Nanobody design against a DUF3224 domain-containing protein

The target was a DUF3224 domain-containing protein from Actinophytocola sp.: MSTKLVASGTFEIGEWDEEVFDDGAGARLGRTRLTKTFAGDLEATSVVHMLAVSVPVDGDLQGVAYVAVERVTGTLGGRTGGFVLTHVAGEAHGMKVAVVPGSGTGDLRGITGECTLVRHANGSHTYAFDYAY

Starting nanobody, numbered sequentially along its chain: EVQLVESGGGTVQPGGSLRLSCEVSGTFLRIDTMGWDRQAPGKQRELVATIDRDGDTNYADSVKGRFAISRDKDKNTVYLEMNNLKPEDTAVYYCDVERGFFNWPYYGRSWGQGTQVTVSS

Structure prediction before any mutation:
Amino acid sequence: MSTKLVASGTFEIGEWDEEVFDDGAGARLGRTRLTKTFAGDLEATSVVHMLAVSVPVDGDLQGVAYVAVERVTGTLGGRTGGFVLTHVAGEAHGMKVAVVPGSGTGDLRGITGECTLVRHANGSHTYAFDYAY
Amino acid sequence: EVQLVESGGGTVQPGGSLRLSCEVSGTFLRIDTMGWDRQAPGKQRELVATIDRDGDTNYADSVKGRFAISRDKDKNTVYLEMNNLKPEDTAVYYCDVERGFFNWPYYGRSWGQGTQVTVSS
């Protein structure tokens, strides 16, 4: 019925601005704004706004959860426009990155989908995007 | 905002020694790898030394055996002991840090403003 589409490629992180905003007992809360440039089937840029939590683990501070919104602008499979991703990540359930339904613009109107993001041991980043209209 | 404050640079004669230090503050993310880069006039920036969370070190061939990197995890501080300095070690030395999330593909890398090391007679 609906056509399932797949896109893959790489991304690079550009600007990275972080700030601690709550350094309370037991946990440290921060926010990060970062930019991404996508190559491959998605040719786009994005801005990520993230809120994150770090906790002490064995005397070391470890990031254990984050939420984010990410506005993507560019071309996906020949269609030009934009969309918004949400990120929810926690140790108990892993990372979920999904399109906000209704956020598509231009030729990307009606887009839905989910995205997998991976940082490899050599420091490179890849994505796999499963999407539909 | 993440801040990296280098100190310990200066001018020394060939064969001399210097100790650089760099204190990192303002991050909420786990610091993974700390290190030093350098850039001499007219040259590309090059990696000098790194130290990871486990204390494993790596050195450029040109400094191996003369430089020693160490870190104090409690103070988020990295050090570079530079011995038997040579004129070719003259450069601006930059502290660098990589930090991020343990299980997610988000790591940020930052550099300090640098500290000058000059080796001259």

All structures and all effects of sequence changes described here were predicted by a model, and none was measured.

1. W104->F + Y107->D, both in the nanobody's CDR3, raised predicted affinity, and the variant became the working design. F104 kept most of the tryptophan's patch on the target (V64, Y66, A89, G90, M95) and added a backbone hydrogen bond to target R119. Y107 had only leaned against that arginine, whereas D107 formed a salt bridge with it and a hydrogen bond to target H125. An acid suits that site, though either swap could have supplied the gain.

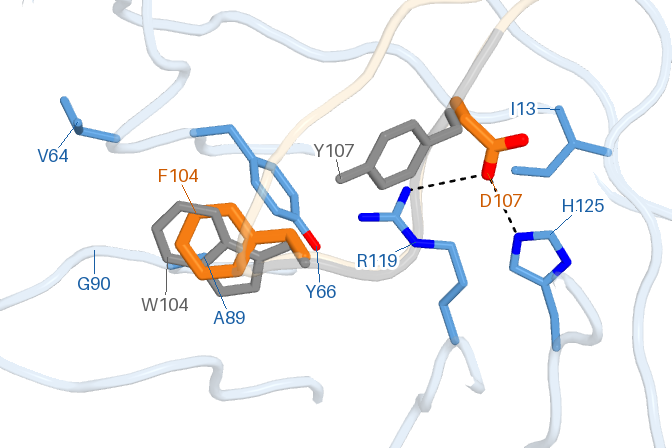
W104->F + Y107->D near target V64, Y66, R119 and H125, with old side chains in gray, new ones in orange and target residues in blue. These views use one predicted model apiece and draw its polar contacts as dashes; the discussion ignores those that don't recur across predictions.

2. With R99->F + Y106->F in CDR3, computed binding went down, and the pair was dropped. F99 lay against target W16 and E18 but could not replace the arginine's salt bridge to E18. F106 stayed with target I13, W16, M50 and Y66, while losing the tyrosine's hydrogen bond to K36 and its contacts with L34, H87 and L117. Both swaps removed polar interactions, so either might have been costly.

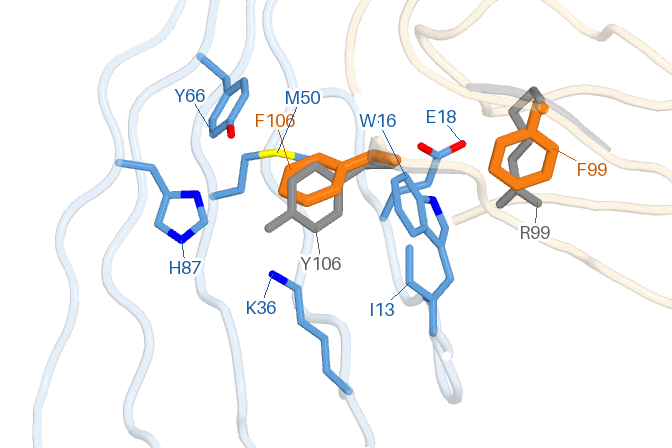
R99->F + Y106->F beside target W16, E18, K36 and Y66.

3. The CDR3 swaps F102->I + D107->L gave lower predicted affinity, and the working design stood. Position 102 traded a backbone hydrogen bond with target R119 for one with target G63. L107 still touched R119, but without the aspartate's salt bridge or its hydrogen bond to target H125. Setting a hydrocarbon beside those polar groups was a plausible cause of the drop.

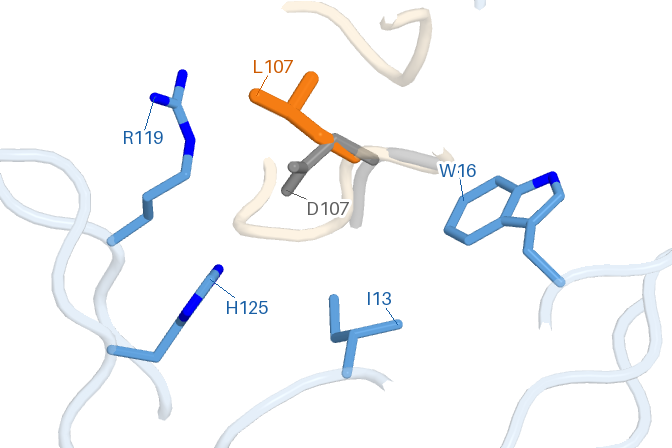
D107->L with target R119 and H125.

4. G26->P + L29->V, in CDR1, made the nanobody far less likely to bind, by the model, and neither was kept. G26 had grazed target E18 and V20, and L29 had rested on target W16. The variant could not be placed reliably, so there were no new contacts to interpret. Proline may have forbidden a backbone shape that glycine allowed, and the shorter valine may have fallen short of W16.

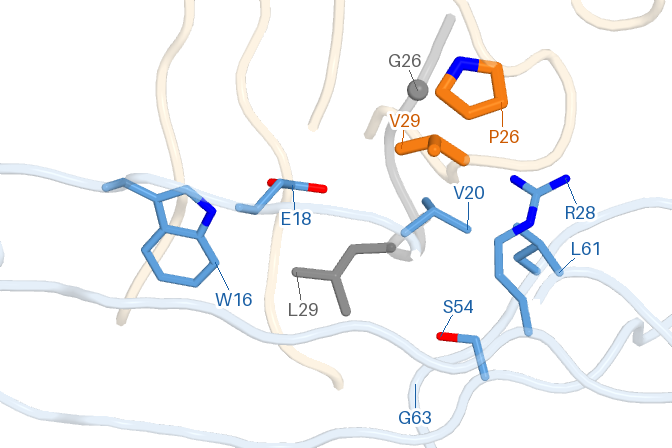
G26->P + L29->V laid onto the earlier design's pose, near target W16, E18 and V20.

5. Computed binding fell sharply with D107->L + G108->L in CDR3, and both were discarded. Again the model found no convincing placement. Leucine at 107 removed the charge that had paired with target R119, while leucine at 108 added branched bulk where glycine had just brushed target W16. Without a dependable structure, the cause remained uncertain.

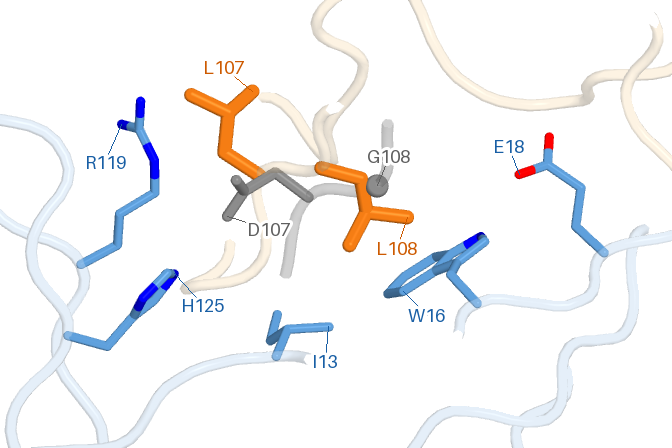
D107->L + G108->L near target W16, R119 and H125.

6. F102->G + G108->Q in CDR3 gave higher predicted affinity, and both were carried forward. Glutamine reached target W16 and lay against it, where glycine had hardly made contact. G102 lost the backbone hydrogen bond to target R119 and only skimmed Q62 and G63. Elsewhere, the nanobody's R30 gained a hydrogen bond to target Q62, while its Y106 lost the one to K36. Better coverage of W16, a more flexible loop, or both could have been responsible.

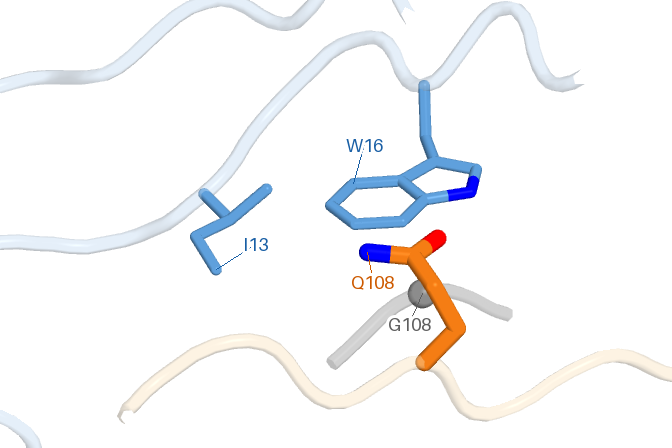
G108->Q with target I13 and W16.

7. After G100->S + Y106->F in CDR3, computed binding went up, and this became the working design. G100 had made no lasting contact, and serine only brushed target R119. F106 gave up the tyrosine's hydrogen bonds to target Y66 and H87 but kept its largely hydrophobic surroundings of W16, L34, M50 and Y66. The nanobody's F101 also regained target M50. The hydroxyl thus seemed dispensable here, and the decline in step 2 may have come from R99->F, although the background had since changed.

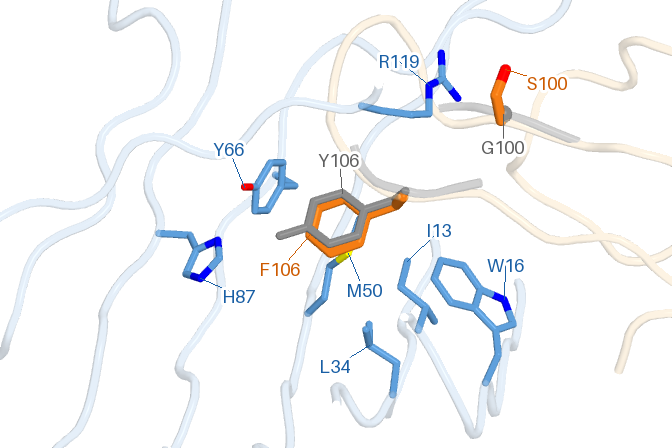
G100->S + Y106->F among target W16, L34, M50, Y66 and R119.

8. Predicted affinity was lower for L29->F + Q108->G, in CDR1 and CDR3, so neither was retained. F29 touched target E18 as well as the W16 that leucine had met, but G108 all but let go of W16. The nanobody's F106 lost that tryptophan too, although its R99 picked it up. The larger ring at 29 apparently did not compensate for the rearrangement around W16, and may have contributed to it.

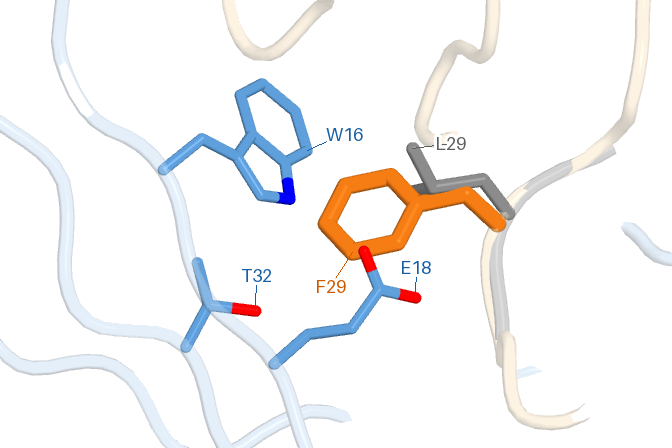
L29->F beside target W16, E18 and T32.

9. The nanobody was less likely to bind, by the model, with F101->I + Q108->M in CDR3, and the working design was unchanged. F101 had spread across target M50, A52, V53, G63, A65 and Y66, whereas isoleucine reached only M50. Methionine preserved the glutamine's contact with target W16. That made position 101 the likelier culprit, since a short, branched side chain covers less than a flat ring does.

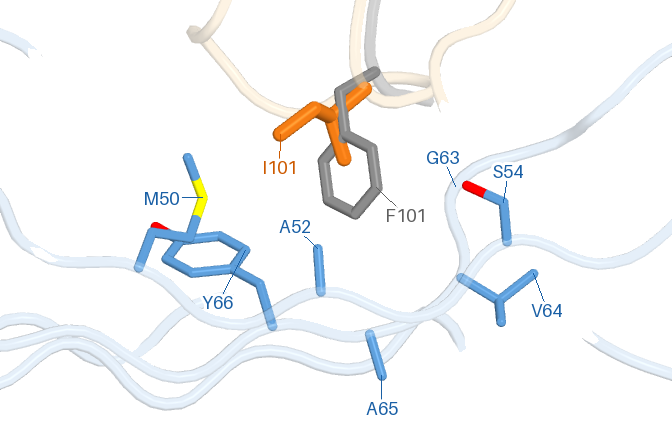
F101->I against target M50, A52, G63, A65 and Y66.

10. T27->E + F106->N, in CDR1 and CDR3, sent computed binding down steeply and were set aside. E27 kept the backbone hydrogen bond to target R28 but lost the threonine's bond to E18, bringing like charges close together. The nanobody's V2 and F28 also lost touch with E18. N106 stayed near target W16 and M50 and hydrogen-bonded to Y66, but no longer reached L34. A small amide was probably a poor filler for that hydrophobic site.

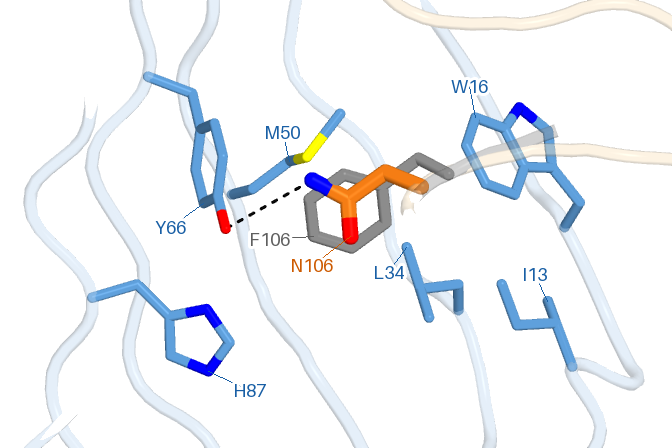
F106->N among target W16, L34, M50 and Y66.

11. R99->Y + Q108->G in CDR3 left predicted affinity much lower, and the pair was rejected. The salt bridge from R99 to target E18 disappeared, and tyrosine found no stable partner. Glycine again withdrew most of the contact with target W16. As in step 2, replacing R99 with an aromatic accompanied a decline, suggesting that its charge mattered, though neither step changed it alone.

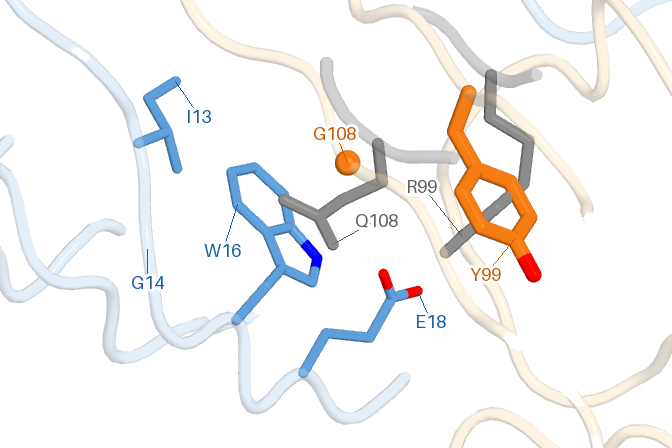
R99->Y + Q108->G near target W16 and E18.

12. A large drop in computed binding followed F106->P + D107->S in CDR3, and neither was adopted. Proline still touched target W16, M50 and Y66 but missed L34. D107 had by now been resting against target R119 and hydrogen-bonding to H125, and serine kept only the R119 contact. New backbone hydrogen bonds from nanobody residues 104 to 106 reached R119 and H125, but seemingly could not offset the missing ring and carboxylate.

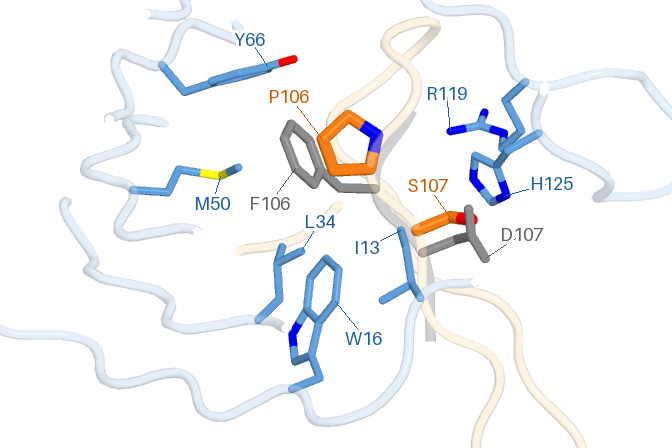
F106->P + D107->S with target W16, L34, Y66, R119 and H125.

13. T27->I + L29->M in CDR1 lowered predicted affinity, leaving the working design in place. Methionine met target W16 much as leucine had. I27 retained the backbone hydrogen bond to target R28 but had no hydroxyl for E18, and the nanobody's V2 and F28 lost E18 as well. The same losses had appeared in step 10, which suggested that the threonine helped seat CDR1 against this glutamate.

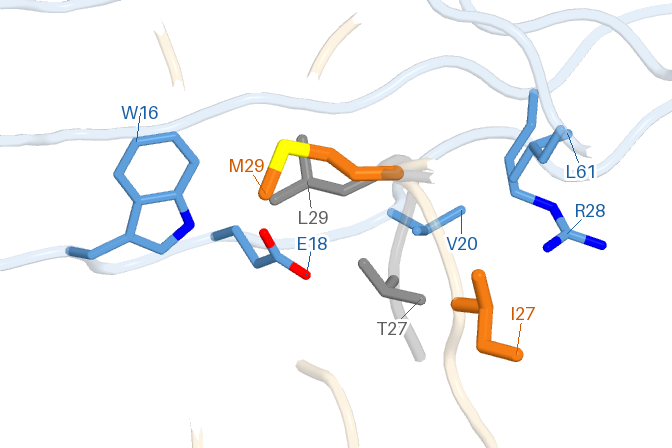
T27->I + L29->M beside target W16, E18 and R28.

14. By the model, L29->V + P105->V, in CDR1 and CDR3, made the nanobody much less likely to bind, and both were dropped. V29 made only glancing contact with target W16 and E18. V105 kept the proline's target partners, M95 and L117, and added F11, V118, R119 and a backbone hydrogen bond to H125. Those gains did not explain the outcome. A weaker hold on W16, or loss of the proline's restraint on the loop, might have outweighed them.

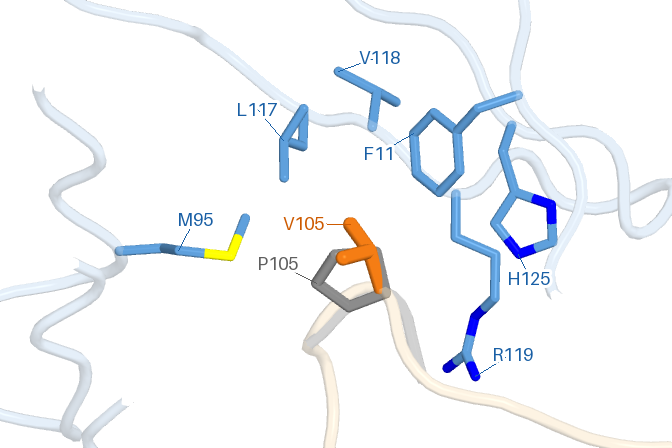
P105->V among target F11, M95, L117, R119 and H125.

15. With F28->G + F101->I, in CDR1 and CDR3, predicted affinity was far lower, and the variant was not kept. G28 preserved the backbone hydrogen bonds to target E18 and S54 but lost the ring's contacts with E18, V20, R28, G30, R31 and A52. I101 reached only target M50 and G63. Removing both rings probably left too much of the target's strand surface uncovered.

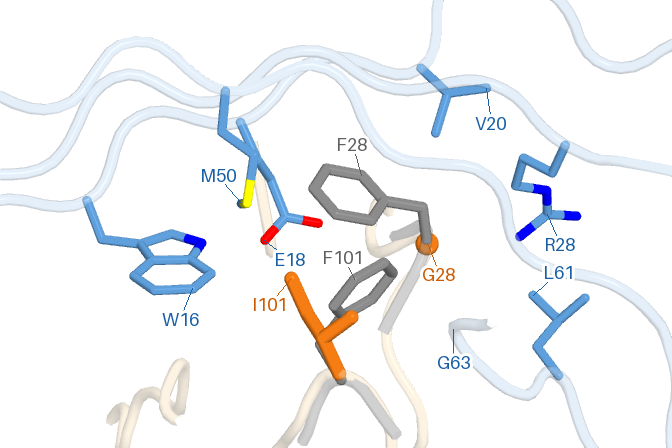
F28->G + F101->I near target E18, V20, R28, M50 and G63.

The best design came from step 7 and carried G100->S + F102->G + W104->F + Y106->F + Y107->D + G108->Q. Its interface was modelled with confidence, and its predicted affinity was far higher than at the start.

Final sequence: EVQLVESGGGTVQPGGSLRLSCEVSGTFLRIDTMGWDRQAPGKQRELVATIDRDGDTNYADSVKGRFAISRDKDKNTVYLEMNNLKPEDTAVYYCDVERSFGNFPFDQRSWGQGTQVTVSS

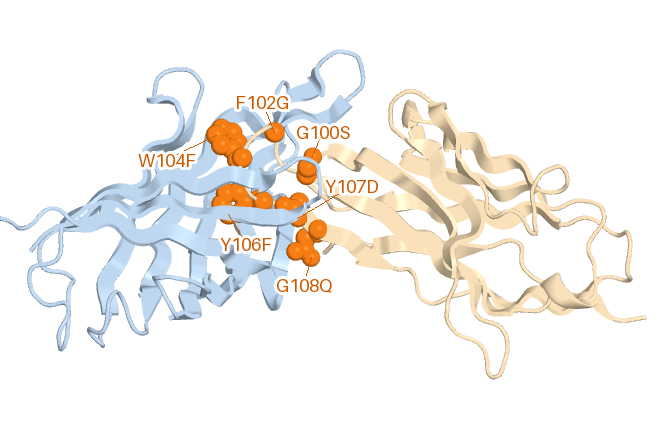
The whole final complex, with the target in pale blue, the nanobody in pale orange and side chains that differ from the start as orange spheres.

Since the swaps came in pairs, preferences at individual positions were inferences. The predictions favored aromatic rings spread over the target's strands: nanobody F28 over V20, R28 and A52, F101 over M50 to V53 and G63 to Y66, F104 over V64, A89 and M95, and F106 among W16, L34, M50 and Y66. Nanobody P105 sat against target M95 and L117, while L29 and Q108 covered target W16.

Around this core, the model favored matched polar partners: a hydroxyl at nanobody position 27 and a positive charge at 99 for target E18, and an acid at 107 for target R119 and H125. Nanobody R53 and K73 paired with target D60, but were never varied. Small residues were accepted at 100 and 102.

The predictions argued against giving up the rings at 28, 101 or 106, stripping target E18 of its partners, putting leucine at 107, or shortening 29 or 108 beside target W16. Variants that introduced proline at 26 or removed it at 105 also fared poorly, though both carried L29->V too.